# Reshaping a nanobody against a DUF1090 protein

An aspartate sits on a helix of the target, a DUF1090 domain-containing protein from Betaproteobacteria, with the backbone of the starting nanobody's CDR3 loop gathered around it. Every structure and binding outcome here comes from computed interfaces, not from measurement.

Target sequence: MKRSVWCLSAVLSVMALPAWADNPACQYRAAEIQNQINYARQHGNVHRERGLERALANVQMHCRDADLLRDVQEDIREQEEDIQERLDEIAEKRAEGRQDKVEKLEKKLERDRAKLEQLQDELKELQALGAQ

Starting nanobody: EVQLQASGGGFVQPGGSLRLSCAASGATFDPIYMGWFRQAPGKEREFVSAISTSRKGRHYYADSVKGRFTISRDNSKNTVYLQMNSLRAEDTATYYCAWSDRGVYGGYYIYWGQGTQVTVSS

Predicted complex (target, then binder):
């Protein structure tokens, strides 16, 4: 029975890899990047595929769950500050009577708020994956 | 594709200074963070410093470099600098610049420049 030993060896090799609990949020993030690589490849987007491959390598080599948590918390802080700056700009343009600029800025604010909600959801997801 | 070009490395004595720069060109990419990382032989790559691209332009530093290194951007915002003062032997490494559209400390730096060598030795 020539080839059955090699099939078992390949399965054992995968099973012998480092514990799955080690940085579980990083492992989930690596899987997300791999999915994006697959999508970029399927659509012939070579430049995005290559960028994502570099990002995957960086995550596999350097990612720690604590860094992911710190990253998303800081992104939330930056986004909250950007939202406040947008609100101040809207108030300034309204006081100047520039309703045309107010309307454009309000559309940008809507996108800013949606981004904040996405970041807050990401934080909850990382915590649910066990990131500490 | 965005092209990042790091420069300014060199050989310096302890206590000396170097100024690294990272220039970006190419297709549109709107980063949230522009960062510097370093890697000494046989060690993991570590975060050094980053600047956000928001109007506040927040600065981030690893504890090991706070007070000695200063990150900044030029008026065009296409070039990021790392002023390194009071250099120590422990700062010897290859320094890399990178851009992120997500996360300041390491997770999603997608675009990386070539490294520039900094050697601090007497």
């Amino acid at each position: 029975m020539k080839r059955s030993v090699w099939c078992l060896s390949a399965v054992l090799s995968v099973m012998a890899l480092p514990a799955w609990a080690d940085n579980p949020a990083c492992q989930y993030r690596a899987a997300e990047i791999q999915n994006q690589i697959n999508y970029a490849r399927q659509h012939g987007n070579v430049h995005r595929e290559r960028g994502l491959e570099r990002a995957l390598a960086n995550v596999q080599m350097h990612c720690r769950d604590a860094d992911l948590l710190r990253d998303v918390q800081e992104d939330i802080r930056e986004q909250e500050e950007d939202i406040q700056e947008r609100l101040d700009e809207i108030a300034e343009k309204r006081a100047e009577g520039r309703q045309d600029k107010v309307e454009k800025l309000e559309k940008k604010l809507e996108r800013d708020r949606a981004k904040l909600e996405q970041l807050q959801d990401e934080l909850k997801e990382l915590q649910a994956l066990g990131a500490q | 594709e965005v092209q990042l070009q790091a420069s300014g490395g060199g050989f310096v004595q302890p206590g000396g200074s170097l100024r690294l720069s990272c220039a970006a060109s190419g297709a549109t990419f709107d980063p949230i963070y522009m960062g510097w990382f370093r890697q000494a032989p046989g060690k993991e790559r570590e975060f050094v410093s980053a600047i956000s691209t928001s109007r506040k332009g927040r600065h981030y530093y690893a504890d090991s470099v706070k007070g000695r290194f200063t990150i900044s951007r030029d008026n065009s915002k296409n070039t990021v600098y790392l002023q390194m003062n009071s250099l120590r032997a422990e700062d010897t490494a290859t320094y890399y610049c990178a851009w992120s559209d997500r996360g300041v400390y390491g997770g999603y730096y997608i675009y990386w420049g070539q490294g520039t060598q900094v050697t601090v030795s007497s």

Residues are numbered sequentially along each chain, without an antibody numbering scheme. The aspartate is the target's D71, and it begins an acidic stretch running through E74, D75, E78, E81 and E85, which the nanobody's CDR1 and CDR2 also contact. Each candidate makes one or more replacements in the running best, initially the starting nanobody, and is compared with it.

## 1. R102Y/G107Q

Both replacements fall in CDR3. R102 forms a salt bridge with the target's E122 while lying near its like-charged R29, and G107 hydrogen-bonds through its backbone to the target's D71.

The candidate is predicted to bind more weakly and is set aside. It has no reliable pose to inspect. Losing the salt bridge or crowding the glycine's position could each be responsible.

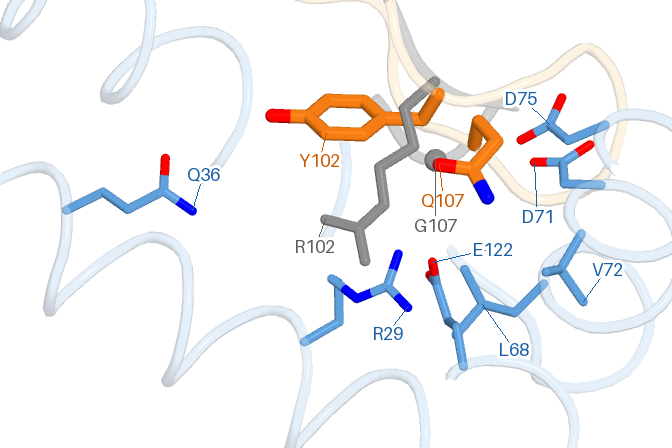
R102Y/G107Q is overlaid on the earlier pose near the target's R29, D71 and E122, with old side chains gray, new ones orange and target residues blue. Only one of the repeated predictions is pictured each time, with dashes for its possible hydrogen bonds; only those that persist from model to model count as bonds in the text.

## 2. G107R

The same glycine, whose backbone meets the target's D71, now changes alone.

The modelled interaction gets weaker, again without a dependable pose. Although arginine could complement an acidic surface, both long side chains tried here appear in losing candidates. The loop may need glycine's small size or backbone flexibility.

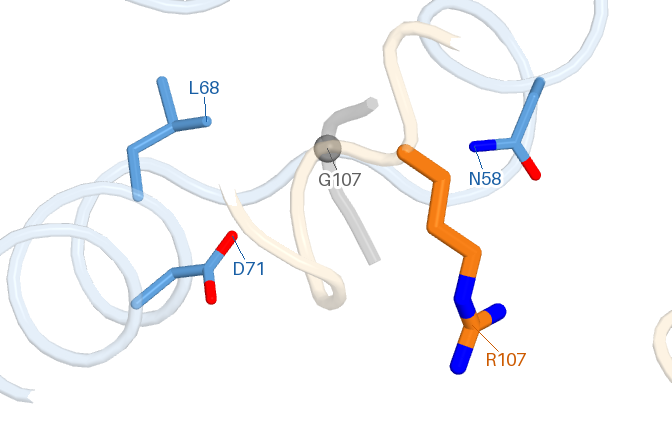
G107R is shown with the target's N58, L68 and D71.

## 3. Y105R/G106T

In CDR3, Y105 rests against the target's R70 and makes a backbone hydrogen bond to D71. Its neighbor G106 only grazes the target's N58 and D71.

This pair is expected to enhance affinity and becomes the running best. The pose shifts, and R105 keeps the backbone bond while adding a salt bridge to D71, despite the nearby positive R70. T106 packs against the target's D67 and hydrogen-bonds to D71 through both backbone and side chain. Fuller engagement of that aspartate probably explains the gain, though neither replacement can be credited alone.

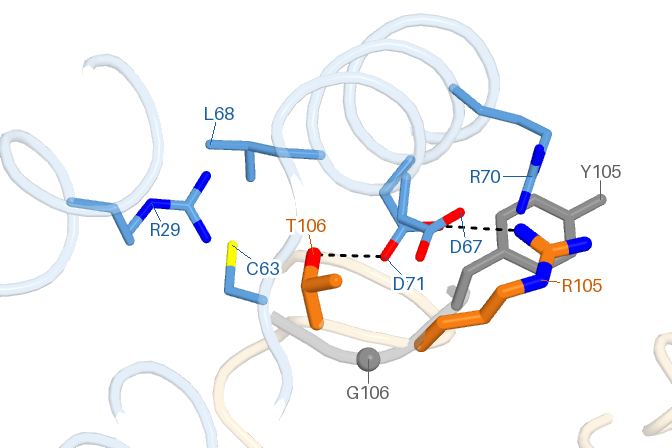
Y105R/G106T is shown with the target's D67, R70 and D71.

## 4. Y33A/S54E

The nanobody's Y33, in CDR1, hydrogen-bonds to the target's D75 and packs against D75 and E78. Its S54, in CDR2, hydrogen-bonds to E78.

By the model, the candidate is less likely to bind. It adopts a different pose, where A33 has no stable contact and E54 merely brushes the target's K115. Removing the tyrosine's ring and hydroxyl could hurt, as could bringing a negative charge toward E78.

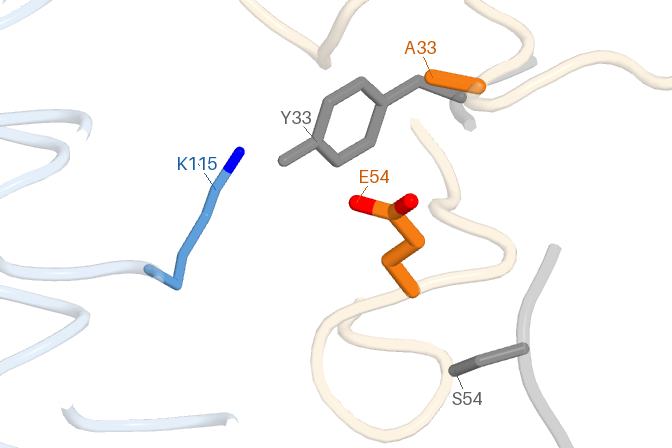
Y33A/S54E is shown with the target's K115, with the old nanobody overlaid on the new pose.

## 5. R102E

In the running best, the nanobody's R102 forms salt bridges with the target's E32 and E122, still close to R29.

Reversing its charge is expected to reduce affinity sharply, and no trustworthy pose emerges. Any attraction to R29 is probably outweighed by repulsion from the target's glutamates.

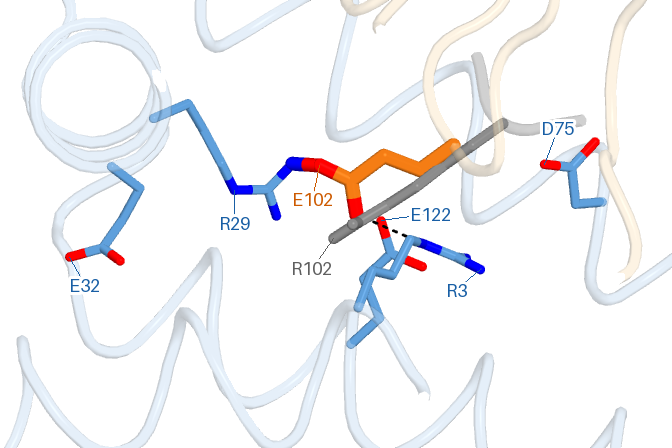
R102E is shown with the target's R29, E32 and E122.

## 6. V104R

V104, in CDR3, now makes only glancing contact with the target's D71 and D75.

Arginine here is expected to hurt. It does form salt bridges with the target's E74 and D75, plus a backbone bond to D71. However, the pose shifts, and despite some gains elsewhere, the nanobody's I32 and Y33 stop packing against the target's E78. Attractive local contacts may cost more than they return when they displace the rest of the binder.

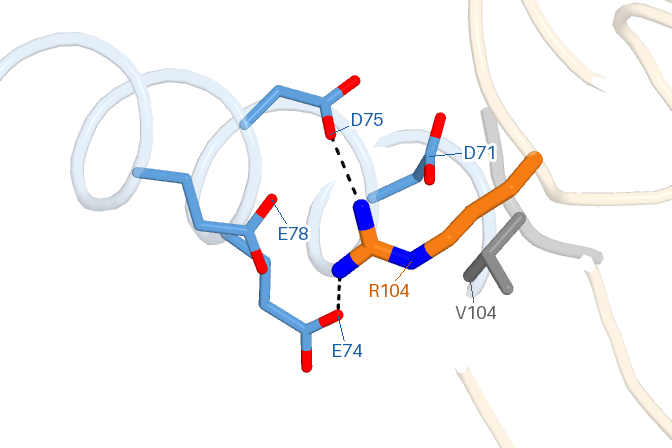
V104R is shown with the target's D71, E74 and D75.

## 7. R105P/Y108D

The nanobody's R105 holds the target's D71 by a salt bridge and a backbone bond. Y108, also in CDR3, lies against the target's R29, I33, Q36 and L52 and hydrogen-bonds to E32 and Q36.

The modelled interaction gets much weaker, leaving the pose uncertain. Proline has neither a charge nor a backbone NH to offer D71. Aspartate cannot cover a partly hydrophobic patch as tyrosine does, and may repel E32. Either change could account for the loss.

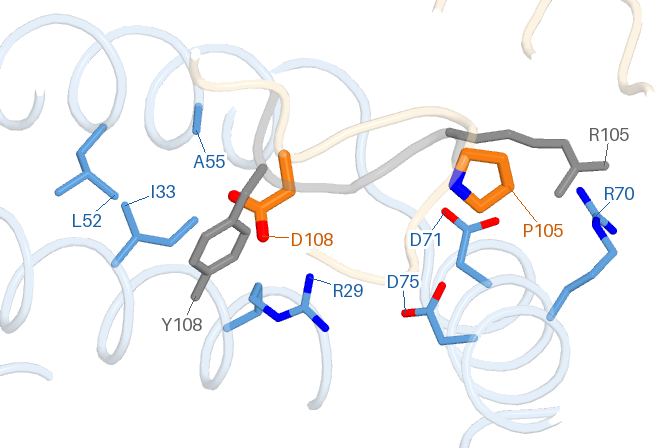
R105P/Y108D is overlaid on the earlier pose near the target's R29, I33, L52 and D71.

## 8. R102M

A long, neutral side chain replaces the CDR3 arginine that pairs with the target's E32 and E122.

Predicted binding weakens, though less severely than with glutamate. In a shifted pose, M102 packs against the target's R29, E122 and L126, while CDR1 loses its packing on E78. Together with R102E, this suggests that the position favors positive charge and that nonpolar contact is an incomplete substitute.

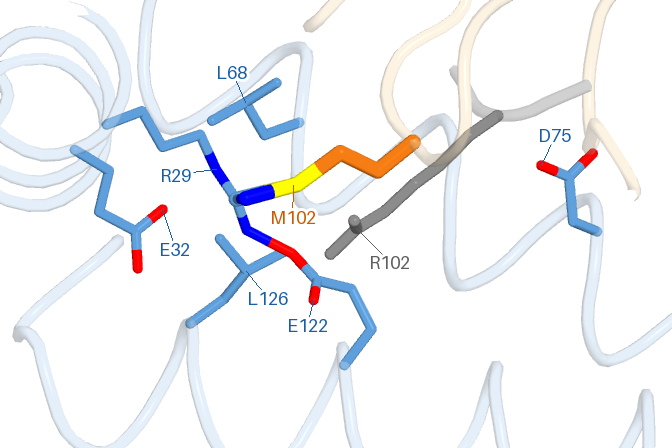
R102M is shown with the target's R29, E32, E122 and L126.

## 9. R102Y/R105H

Both CDR3 arginines change: R102, which pairs with the target's E32 and E122, and R105, which pairs with D71.

This candidate is far less likely to bind, by the model, and its placement is unresolved. Tyrosine is uncharged and histidine mostly so at neutral pH, so the likely cost is the salt bridges at both positions.

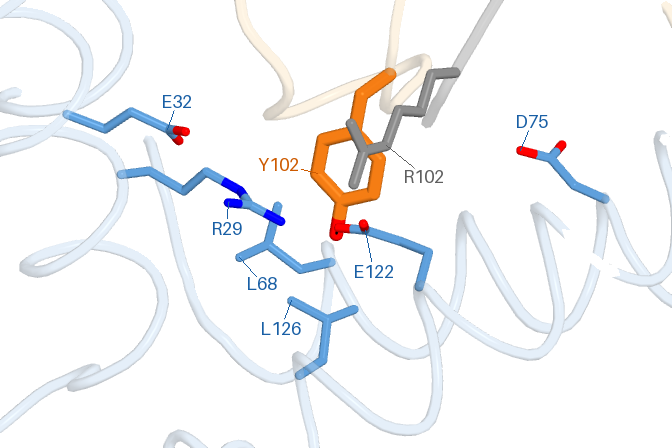
R102Y is shown with the target's R29, E32 and E122.

## 10. G103K

G103, in CDR3, makes a backbone hydrogen bond to the target's D75.

Lysine is expected to hurt badly, and the model finds no convincing pose. As at position 107, a complementary charge is not enough. A side chain may crowd the close approach of the backbone or disfavor the loop's shape.

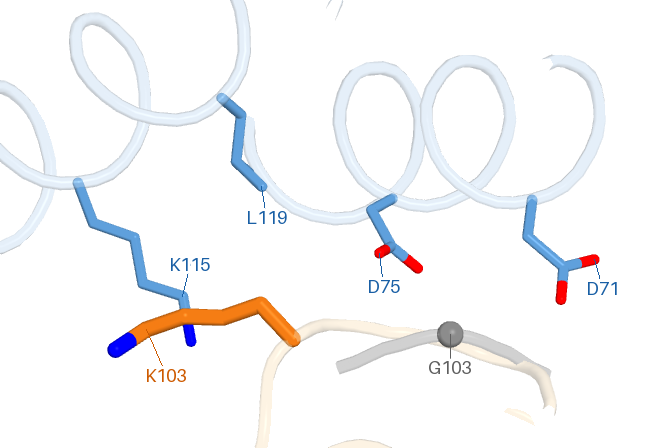
G103K is overlaid on the earlier pose near the target's D71, D75 and K115.

## 11. R102Y/T106G

The nanobody's R102 bridges to the target's E32 and E122. T106, which returns here to glycine, touches the target's D67 and hydrogen-bonds to D71.

Predicted affinity falls steeply, with no credible pose. The pair removes both the arginine's charge and the threonine's hydroxyl. Since other replacements at 102 hurt on their own, this says little about T106 itself.

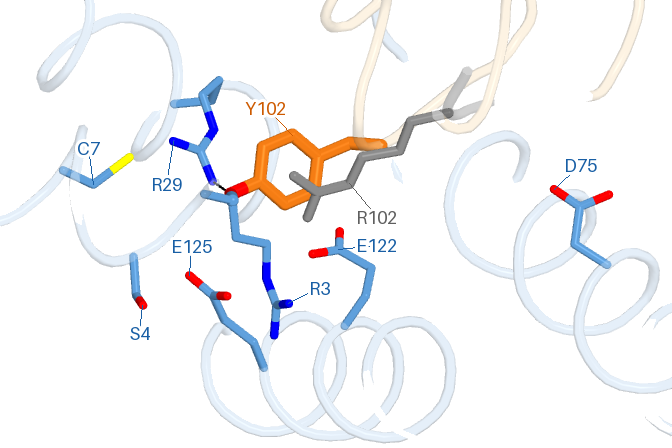
R102Y is shown with the target's R29, D75 and E122.

## 12. I110M

I110, late in CDR3, packs against the target's R48, G51 and L52.

The candidate is predicted to bind more tightly and takes over as the running best. M110 keeps the contacts with G51 and L52, gives up R48 and adds a backbone hydrogen bond to the target's R54. The framework residue W112 also comes to rest on the target's N58. Unbranched, flexible methionine may let this segment settle more snugly against the helix.

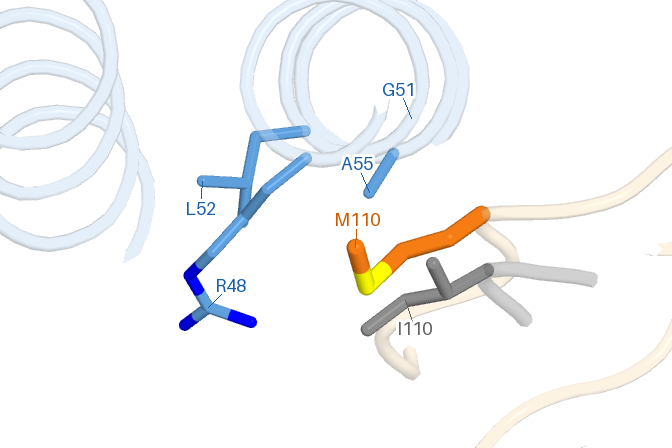
I110M is shown with the target's R48, G51, L52 and A55.

## 13. P31V/D101T

Neither P31 in CDR1 nor D101 in CDR3 has a lasting contact with the target in the running best.

The modelled interaction gets stronger, and both replacements are carried forward. V31 and T101 make no lasting contact either, so contacts do not explain the gain. Altered loop shape, or less negative charge near an acidic target, might contribute.

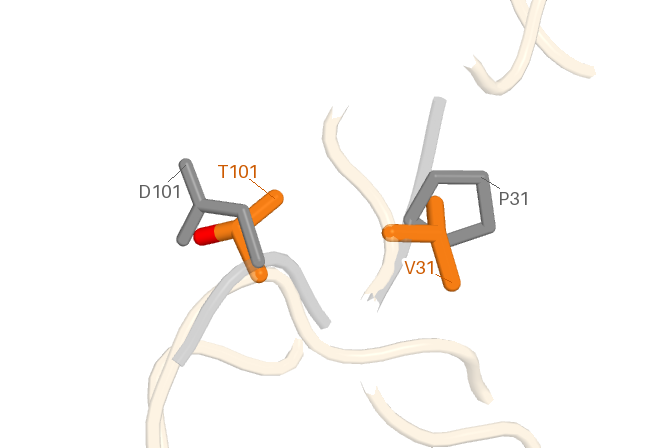
P31V/D101T is shown with no target residue close enough to draw.

## 14. T106Y/Y109Q

In CDR3, T106 now packs against the target's C63 and still hydrogen-bonds to D71. Y109 skims the target's G51, R54, A55 and N58.

The pair is expected to reduce affinity greatly. The pose shifts, with Y106 lying on the target's H62 and no longer bonding to D71, while Q109 only brushes A55 and N58. The nanobody's Y33 also loses its packing on the target's E78. Tyrosine may be too bulky for the threonine's place, although the change at 109 could share the blame.

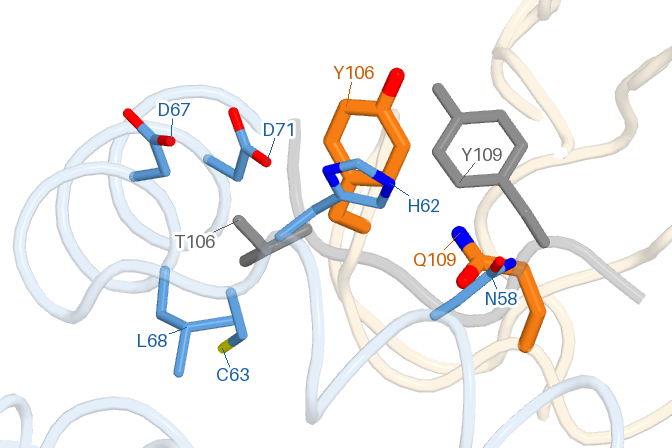
T106Y/Y109Q is shown with the target's N58, H62, C63 and D71.

## 15. I32T/R102I

The nanobody's I32, in CDR1, lightly touches the target's K115, while R102 forms its salt bridge with E122.

This candidate is predicted to bind much more weakly and is set aside. T32 gains a hydrogen bond to K115, and I102 packs against the target's L119 and E122. But the salt bridge is gone, the pose shifts, and the nanobody's Y33 and S52 lose contacts with the target's E78. The pattern resembles R102M, which points to the missing charge without clearing I32T.

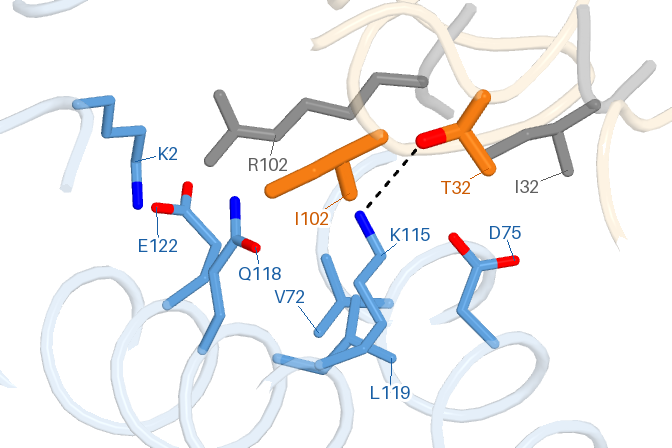
I32T/R102I is shown with the target's K115, L119 and E122.

## What this target wants from a binder

The overall best is candidate 13, carrying P31V/D101T/Y105R/G106T/I110M. It is predicted to bind far more tightly than the starting nanobody, and its modelled interface is confident.

Final nanobody: EVQLQASGGGFVQPGGSLRLSCAASGATFDVIYMGWFRQAPGKEREFVSAISTSRKGRHYYADSVKGRFTISRDNSKNTVYLQMNSLRAEDTATYYCAWSTRGVRTGYYMYWGQGTQVTVSS

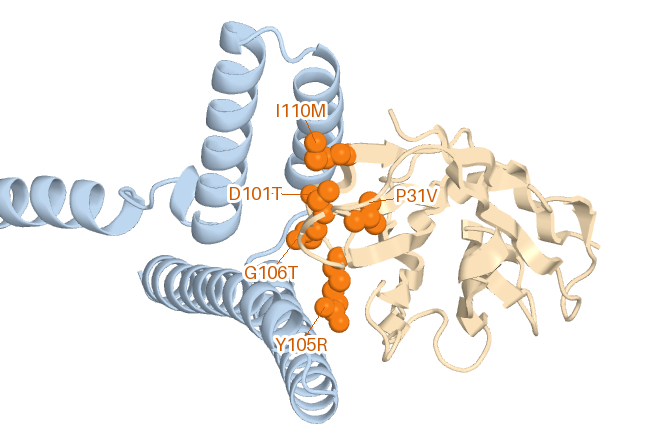
The final complex shows the target in pale blue and the nanobody in pale orange, with side chains that differ from the start as orange spheres.

The predictions favor a CDR3 that surrounds the target's D71 with hydrogen-bond donors and positive charge, supplied here by arginine at 105 and a small, hydroxyl-bearing threonine at 106. They also favor arginine at 102, facing the target's E122, and glycine at 103 and 107. For nonpolar contact, the best design places tyrosine 108 on the target's I33 and L52, and flexible methionine 110 on G51 and L52.

Along the acidic helix, the nanobody's Y33, S52, S54 and Y60 offer hydroxyls to the target's D75 and E78, while its R55 and R58 pair with the target's E85, D88 and E81. Most of these positions are never varied, so their support comes from the modelled structure.

The predictions disfavor neutral or acidic residues at 102, long side chains in place of those glycines, and shifts that pull CDR1 off the target's E78. Even on this acidic surface, added positive charge is expected to hurt at 103, 104 and 107, so a new salt bridge appears worthwhile only where the rest of the interface can accommodate it.